# Nanobody variants against bis(5'-nucleosyl)-tetraphosphatase

The target is bis(5'-nucleosyl)-tetraphosphatase [asymmetrical] from Bulleidia extructa.

Target sequence: MKKEISCGAIVYRDDLKQRRFLVIHQVQGHWTFPKGHMEQGQDEFMTAKREVFEETNVKIQLLPGFRRGHHYLVMPSVWKKVIFFVAKALNGDLKPQLEEVCEVYWLTQEEVENILTYPSDSTIFQEAIDFFALDFNN

Starting nanobody, numbered sequentially along the chain: QVQLVESGGGLVRTGGSLRLSCAASGSTSGIISMKWYRQAPGLQREWIATISSDGYINYASSVEGRFTGSRENEETVYLYLNNLEPEDTAVYYCEVLIAVPIRSYWGQGTQVTVSS

Backbone model:
Amino acid sequence: MKKEISCGAIVYRDDLKQRRFLVIHQVQGHWTFPKGHMEQGQDEFMTAKREVFEETNVKIQLLPGFRRGHHYLVMPSVWKKVIFFVAKALNGDLKPQLEEVCEVYWLTQEEVENILTYPSDSTIFQEAIDFFALDFNN
Amino acid sequence: QVQLVESGGGLVRTGGSLRLSCAASGSTSGIISMKWYRQAPGLQREWIATISSDGYINYASSVEGRFTGSRENEETVYLYLNNLEPEDTAVYYCEVLIAVPIRSYWGQGTQVTVSS
């Protein structure tokens, strides 16, 4: 039985008007958060930072206290686990890595809630929204 | 319902410049991006530029440095075509992507013709 681990982040930035979240449109047609395969010898934080940067050109600062994931069987004997952190963007210049990512956008909460392809990603996104409400309204 | 109108096309000599515009109207709340494409006779439609609702702009490598996108407001974008060559002859299309619900709308296109 094989197990693949991918790590990524729900990345936000705030501008004068509102908070936006980093969303990718993959070449396979899926709308999701940036993430990618964890390689041998890397930890989850290093993987999330690297994959977000490679796919979108965005550097991030991970926030403590949020780690959510799900797993599923992608084919017989192959499990995939996906882990998301939350992070603040350190820059805003987008550059999609065109081999895997067609498009990258900064989307409002409502736009994200409507565009995400997978229900599991939508569930984790709502948990991130709840997390932000506790951390940023205190 | 969203309607898109492209304008600004025309006939121009090699080395010339044009400004294309795309205006969206109707139910335009929730625009994520407005994009430019072109299609020359007998070829596939080619992506040129994406102008995201937050103002970020991305270009195809084939036009980077010669074409410049800009946003006037949430519903109106421009594409400045500089140093035009006969190979840039095409119908230029605008697409708007809206998130609620997710859907694309296309304009009818504007013809750009570059003469030798």
């Amino acid at each position: 039985m094989k197990k693949e681990i991918s790590c990524g982040a729900i990345v936000y930035r705030d501008d004068l008007k509102q908070r936006r979240f980093l969303v990718i449109h993959q070449v396979q047609g899926h709308w999701t958060f940036p993430k990618g395969h964890m390689e041998q010898g890397q930890d989850e934080f290093m993987t999330a930072k690297r994959e977000v940067f490679e796919e979108t050109n965005v550097k991030i600062q991970l926030l403590p206290g949020f780690r959510r994931g799900h797993h599923y069987l992608v084919m017989p004997s192959v499990w995939k686990k996906v882990i998301f952190f939350v992070a603040k963007a350190l820059n805003g210049d987008l550059k999609p890595q065109l081999e895997e990512v067609c498009e990258v956008y900064w989307l409002t909460q409502e736009e994200v809630e409507n565009i995400l392809t997978y229900p599991s990603d939508s569930t984790i996104f709502q948990e991130a929204i709840d997390f932000f409400a506790l951390d940023f309204n205190n | 319902q969203v309607q898109l109108v492209e304008s600004g096309g025309g006939l121009v000599r090699t080395g010339g410049s044009l400004r294309l515009s795309c205006a969206a109207s109707g139910s335009t709340s929730g625009i994520i991006s407005m994009k430019w494409y072109r299609q020359a006779p007998g070829l596939q439609r080619e992506w040129i530029a994406t102008i995201s609702s937050d103002g970020y702009i991305n270009y195809a490598s084939s036009v980077e440095g010669r074409f410049t996108g800009s946003r006037e407001n949430e519903e109106t974008v421009y594409l400045y075509l500089n140093n035009l060559e006969p190979e840039d002859t095409a119908v230029y299309y605008c697409e708007v992507l809206i998130a609620v619900p997710i859907r694309s709308y296309w304009g009818q296109g504007t013809q750009v013709t570059v003469s030798s």

All structures and outcomes here are computed predictions, and none has been measured.

## 1. Ile31→His and Ile102→Val

This pair is predicted to diminish binding. Binder Ile31 in CDR1 only grazes target Glu111, while Ile102 in CDR3 packs against target Trp31 and Ile115. The variant has no reliable pose. Valine may be too short for that hydrophobic patch, but the histidine could also be responsible.

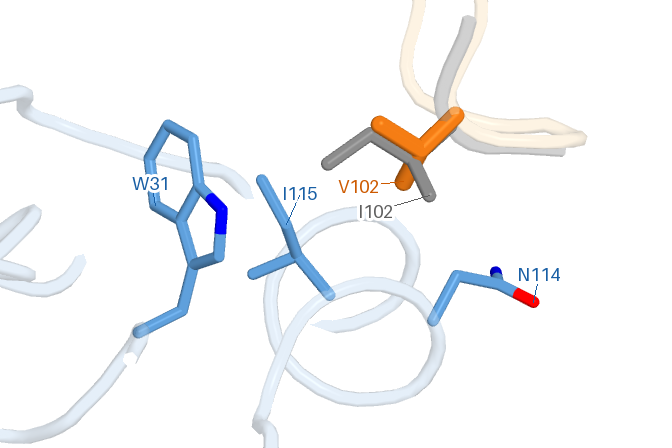
Ile102→Val near target Trp31, Asn114 and Ile115, with the old side chain gray, the new one orange and target residues blue. Dashes in these pictures mark polar contacts in a single prediction; the discussion ignores those that don't recur across predictions.

## 2. Lys35→Arg and Tyr56→Phe

The calculation disfavors this variant. Binder Lys35 in CDR1 forms a salt bridge with target Glu103, and Tyr56 in CDR2 rests on the target's Asp93–Leu94 loop, hydrogen bonding to the Leu94 backbone. Arginine keeps the charge but changes its geometry, and phenylalanine lacks the hydroxyl. Either could explain why the model finds no convincing placement.

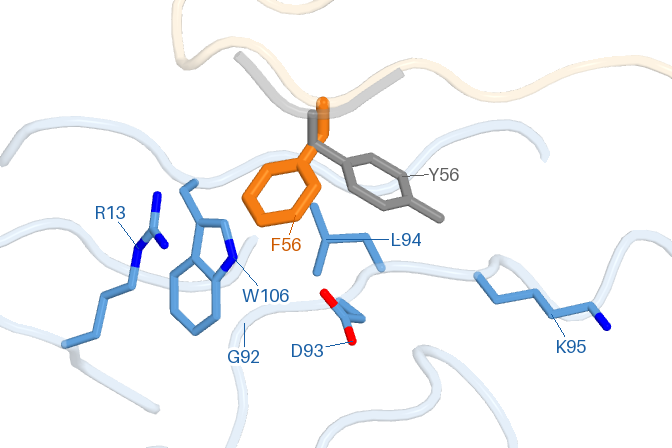
Tyr56→Phe beside target Asp93 and Leu94.

## 3. Ile32→Trp and Ser33→Gly

Predicted affinity decreases. Both CDR1 residues lie against target Tyr105, with Ile32 also reaching target Leu107 and Ser33 adding a hydrogen bond. Tryptophan may crowd this strand, and glycine may loosen the binder's loop, though the resulting pose is too uncertain to tell.

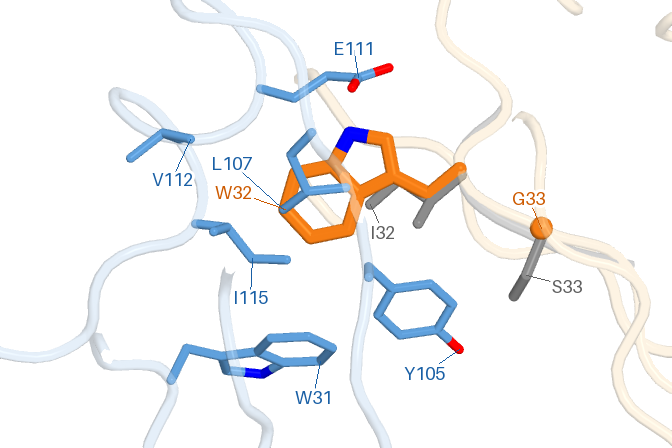
Ile32→Trp and Ser33→Gly laid onto the earlier pose, near target Tyr105 and Leu107.

## 4. Ser52→Met and Ser53→Asp

This variant is expected to be a weaker binder. In CDR2, Ser52 packs against target Tyr105 and Ser53 just brushes target Arg20. Aspartate could in principle pair with that arginine, but no dependable complex emerges. Methionine may need more room than the serine site offers.

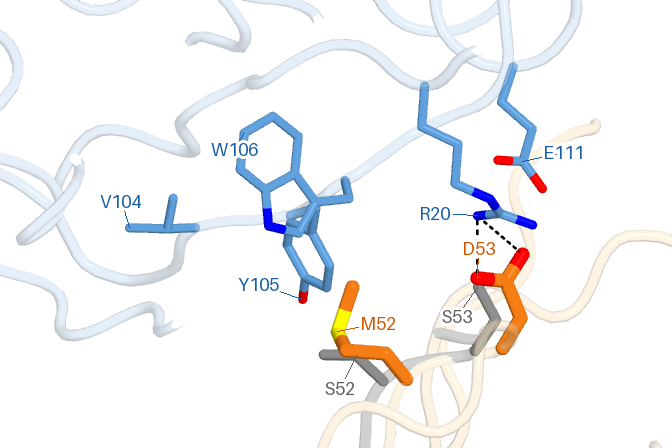
Ser52→Met and Ser53→Asp near target Arg20 and Tyr105.

## 5. Leu97→Met

Predicted affinity is essentially unchanged. Leu97 in CDR3 touches target Trp31 and Tyr105, whereas methionine retains only Trp31. Binder Tyr56 also loses its hydrogen bond, while binder Asn58 gains target Pro96 and Val100 gains target Glu111. These changes may offset one another, and the starting sequence remains the working design.

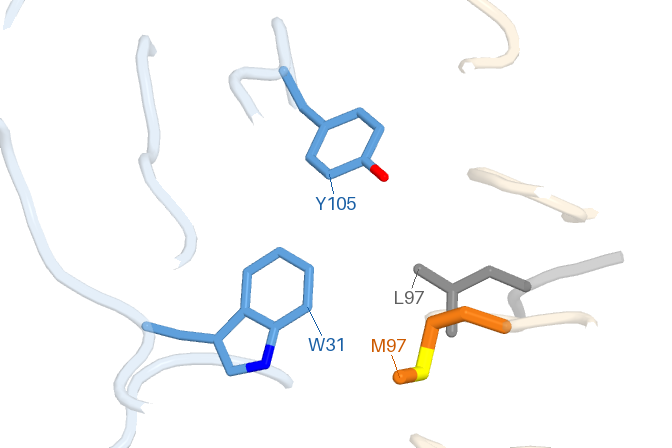
Leu97→Met beside target Trp31 and Tyr105.

## 6. Ser33→Val and Tyr56→Asn

The variant is inferior by the score. Valine cannot make binder Ser33's hydrogen bond to target Tyr105, and asparagine lacks the ring that Tyr56 lays on target Asp93 and Leu94. Lost packing or crowding by the branched valine could be the cause, but there is no trustworthy pose to check.

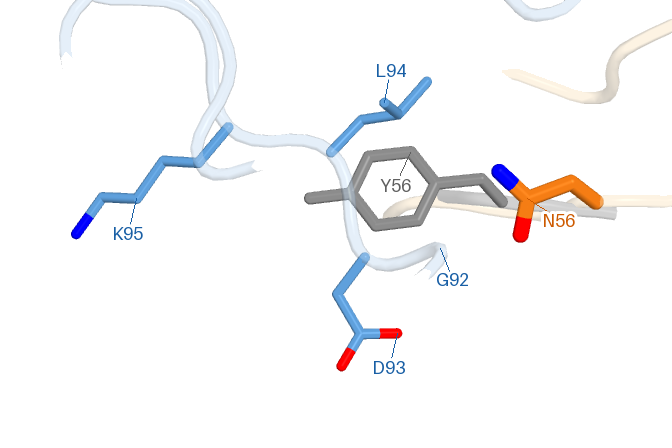
Tyr56→Asn beside the target loop from Gly92 to Lys95.

## 7. Val100→Leu and Ile102→Phe

Together these CDR3 substitutions are predicted to boost binding. Binder Val100 reaches only target Asn114, while leucine also covers Glu110 and Glu111 on the same helix. Phe102 keeps the packing on target Trp31 and Ile115 and hydrogen bonds through its backbone to target Asn114.

The pose shifts as well. Binder Asp54 gains a hydrogen bond to the target Trp106 backbone, and Tyr56 picks up target Pro96 and moves its hydrogen bond from the Leu94 backbone to that of Val104. Fuller coverage of the helix plausibly helps, although neither substitution can be credited alone. Both enter the working design.

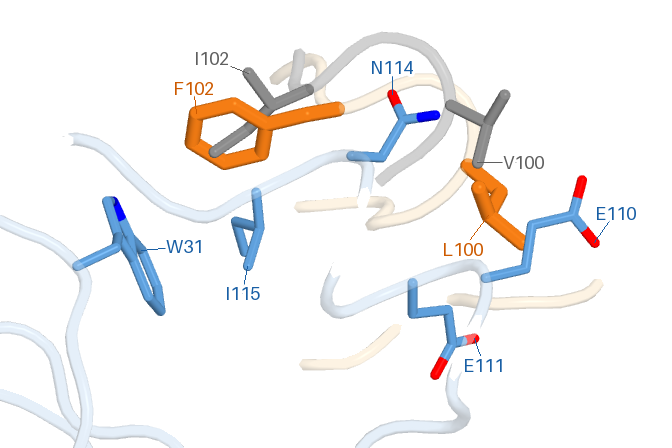
Val100→Leu and Ile102→Phe against target Trp31, Glu110, Glu111, Asn114 and Ile115.

## 8. Ser52→Glu and Leu100→Phe

The calculation rates this variant about level with the working design. The nanobody adopts a different pose, in which Glu52, replacing a serine that now only skims target Tyr105, sits near the like charge of target Glu103. Phe100 keeps none of leucine's helix contacts steadily. These unpromising contacts do not explain the even result, and the pair is not kept.

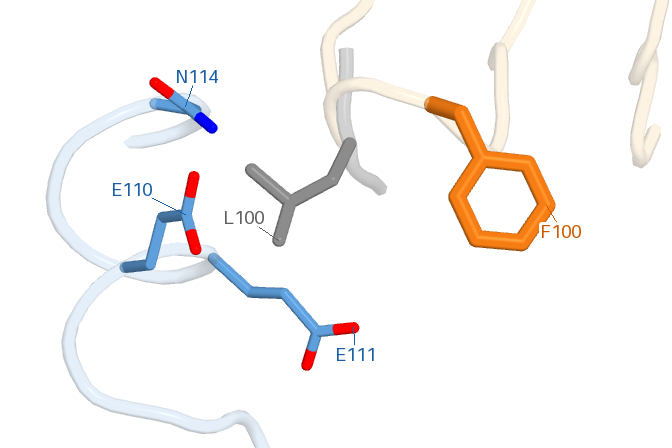
Leu100→Phe near target Glu110, Glu111 and Asn114.

## 9. Ser33→Arg and Tyr56→Phe

Predicted affinity decreases sharply, and no credible pose remains. Arginine puts a long, charged side chain where the small binder Ser33 meets target Tyr105. Phenylalanine removes the hydroxyl from Tyr56, which in the working design packs on target Leu94, Pro96 and Val104 and hydrogen bonds to the Val104 backbone. The two effects cannot be separated.

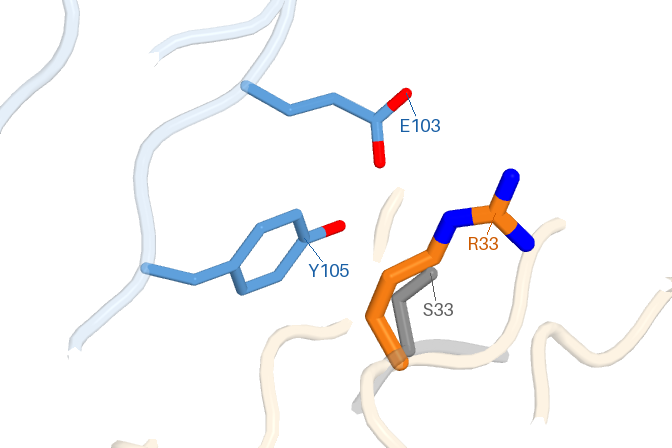
Ser33→Arg laid onto the earlier pose, near target Glu103 and Tyr105.

## 10. Tyr56→Leu

This substitution is strongly disfavored by the calculation. The model can no longer place the nanobody with confidence, and this time binder position 56 alone is responsible. Leucine is hydrophobic, but it probably cannot replace tyrosine's flat ring and polar tip against target Leu94, Pro96 and Val104.

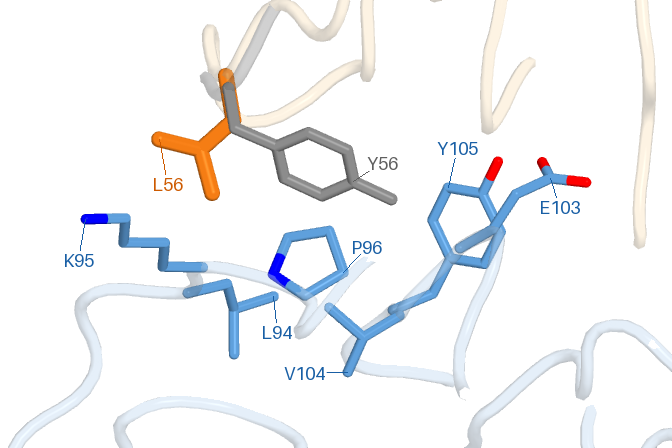
Tyr56→Leu laid onto the earlier pose, among target Leu94, Pro96 and Val104.

## 11. Phe102→Leu

The leucine variant is superior by the score. Binder Leu102 packs on target Trp31 and Ile115 just as phenylalanine does, and the backbone hydrogen bond to target Asn114 now comes from binder Ala99 instead of residue 102. The patch evidently needs no aromatic ring, and the smaller side chain may let CDR3 settle more comfortably. Leu102 joins the working design.

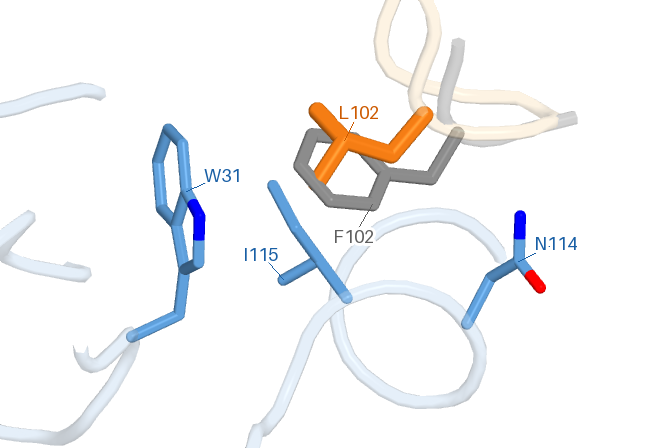
Phe102→Leu beside target Trp31, Asn114 and Ile115.

## 12. Asp54→Glu and Leu100→Tyr

A much weaker binder is expected from this pair. In CDR2, Asp54 packs on target Leu94 and Trp106 and hydrogen bonds to the Trp106 backbone, while glutamate keeps only the Trp106 packing. Tyr100 touches the same helix residues as leucine. Elsewhere, binder Tyr56 loses its packing on target Pro96 and Val104, and Asn58 loses target Leu98. The grip of CDR2 appears to loosen, though either substitution might cause that.

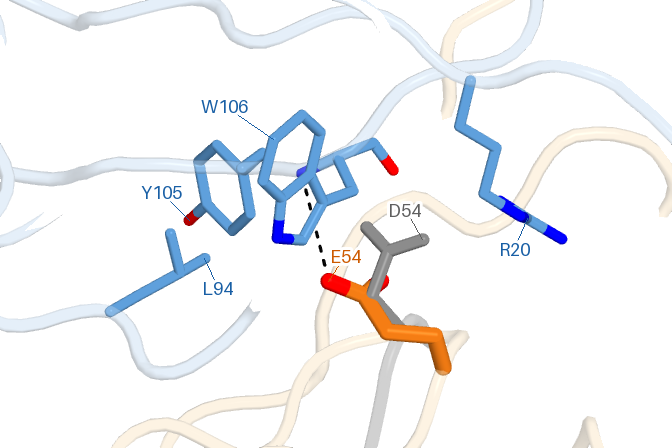
Asp54→Glu near target Leu94 and Trp106, with the old binder laid onto the new pose.

## 13. Tyr56→Trp and Pro101→Leu

These substitutions are predicted to diminish binding greatly. Binder Trp56 keeps tyrosine's contacts and adds target Glu103 and Tyr105, and residue 101 in CDR3 hardly meets target Asn114 before or after. However, binder Leu100 loses target Asn114 and Leu102 loses target Trp31. Proline may be holding CDR3 in shape, or the larger ring may tilt the nanobody away from those contacts.

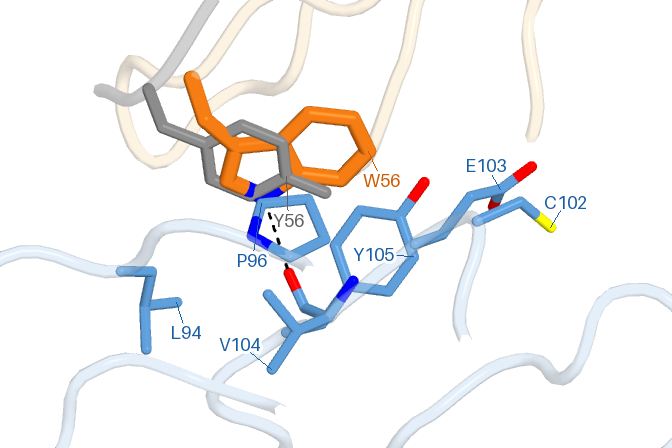
Tyr56→Trp among target Leu94, Pro96, Glu103, Val104 and Tyr105.

## 14. Ser33→Arg and Leu100→Ile

The variant is far inferior by the score and has no well-defined pose. Arginine again replaces the serine at target Tyr105, and isoleucine moves the branch point of the side chain lying on target Glu110, Glu111 and Asn114. Both variants with binder Arg33 fare badly, which suggests crowding there without isolating it.

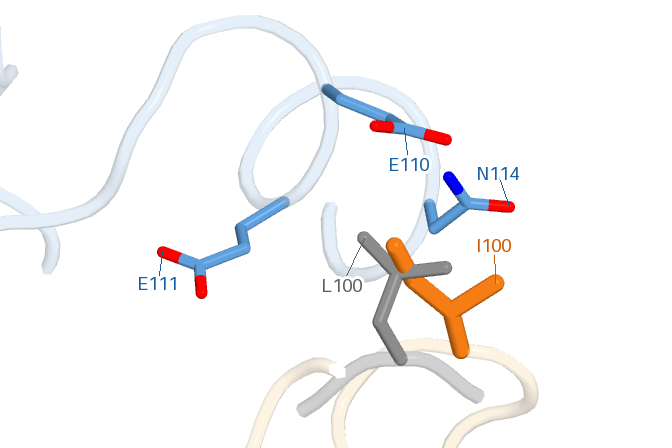
Leu100→Ile near target Glu110, Glu111 and Asn114.

## 15. Asp54→Glu and Asn58→Trp

Predicted affinity increases greatly with this CDR2 pair. Binder Glu54 gives up aspartate's contacts with target Leu94 and Trp106 and forms a salt bridge with target Arg13, as Asp54 does in the starting design. Where Asn58 touches target Pro96 and Leu98, tryptophan packs on Pro96 and Glu103 and hydrogen bonds to the Cys102 backbone.

Binder Tyr56 leaves target Pro96 and Val104, losing its hydrogen bond, and returns to target Asp93, while binder Leu97 regains target Tyr105. The indole's broad face and NH group seem well suited to this junction of loop and strand. Since Glu54 also appears in the poor variant 12, its value may depend on the accompanying substitution. Both are carried forward.

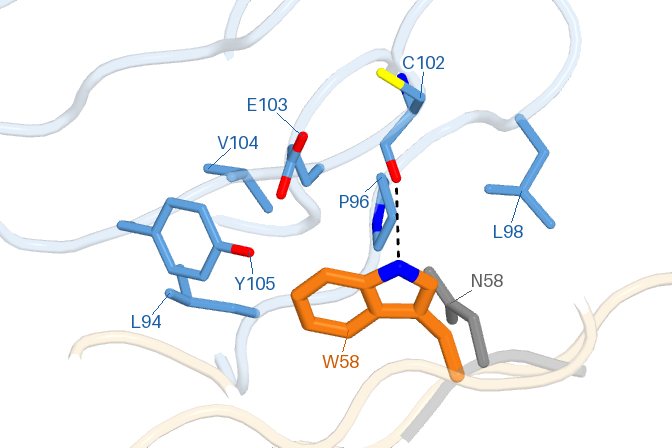
Asn58→Trp near target Pro96, Leu98, Cys102 and Glu103.

## 16. Ser33→Ala

Little change in binding is predicted. Alanine loses the CDR1 serine's hydrogen bond to target Tyr105 but still packs against it. This suggests that a small side chain matters more here than the hydroxyl. The working design retains serine.

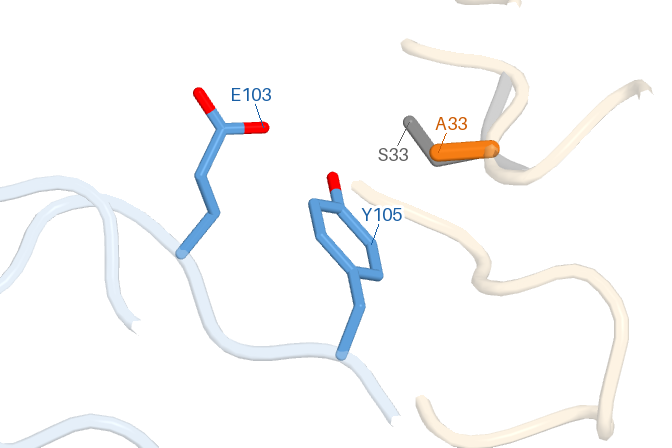
Ser33→Ala beside target Glu103 and Tyr105.

## 17. Ile32→Pro and Tyr59→Asp

The calculation strongly disfavors this combination and yields no reliable complex. Proline replaces the CDR1 isoleucine that packs on target Tyr105 and Leu107, and may distort the binder's backbone. Tyr59 in CDR2 has only slight contact with target Leu98, so any harm from aspartate might arise within the nanobody itself.

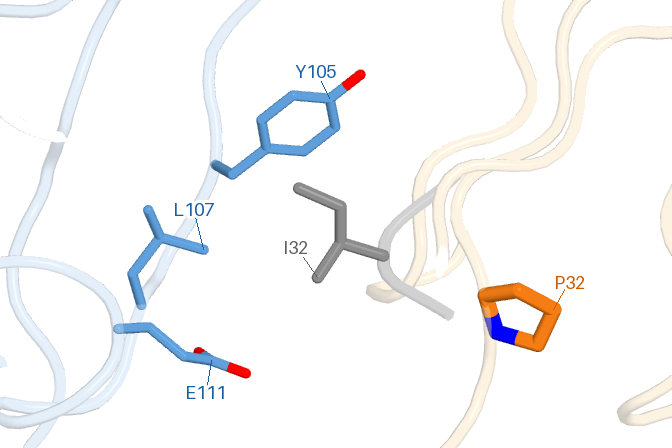
Ile32→Pro laid onto the earlier pose, near target Tyr105, Leu107 and Glu111.

## The final design and what the predictions favor

Variant 15 is the best design overall. It differs from the start by Asp54→Glu, Asn58→Trp, Val100→Leu and Ile102→Leu, has a confidently modelled interface and is expected to be a much stronger binder.

Final sequence: QVQLVESGGGLVRTGGSLRLSCAASGSTSGIISMKWYRQAPGLQREWIATISSEGYIWYASSVEGRFTGSRENEETVYLYLNNLEPEDTAVYYCEVLIALPLRSYWGQGTQVTVSS

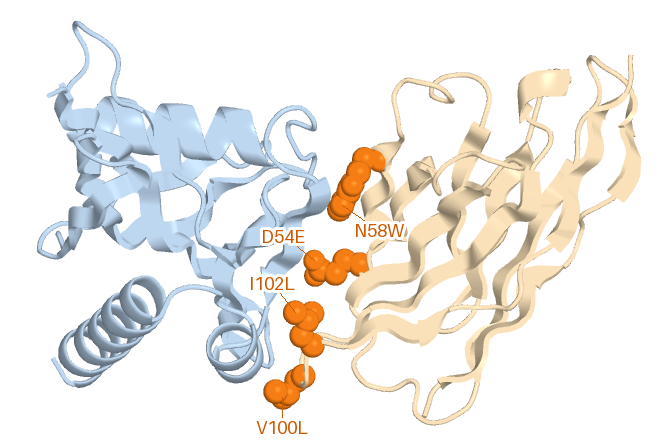
The final complex, with the target pale blue, the binder pale orange and side chains that differ from the start as orange spheres.

The predictions favor a binder that surrounds target Tyr105 with compact side chains: Ile32, Ser52, Leu97 (or methionine) and serine or alanine at 33. On the helix side, they favor medium aliphatic residues, with binder Leu100 on target Glu110 and Asn114, and Leu102 on target Trp31 and Ile115. The backbone of binder Ala99 adds a hydrogen bond to target Asn114.

Aromatic residues suit the target's loop, where binder Tyr56 covers Asp93 and Leu94, Trp58 spans Pro96 to the neighboring strand, and framework Trp47 meets Leu98. Salt bridges from binder Lys35 to target Glu103 and from binder Glu54 to target Arg13 complete the interface.

The clearest thing to avoid is replacing binder Tyr56, as every variant that does so loses predicted affinity. Bulky residues at binder position 33 and replacements of Ile32 or Pro101 also look risky, though that evidence comes only from paired substitutions.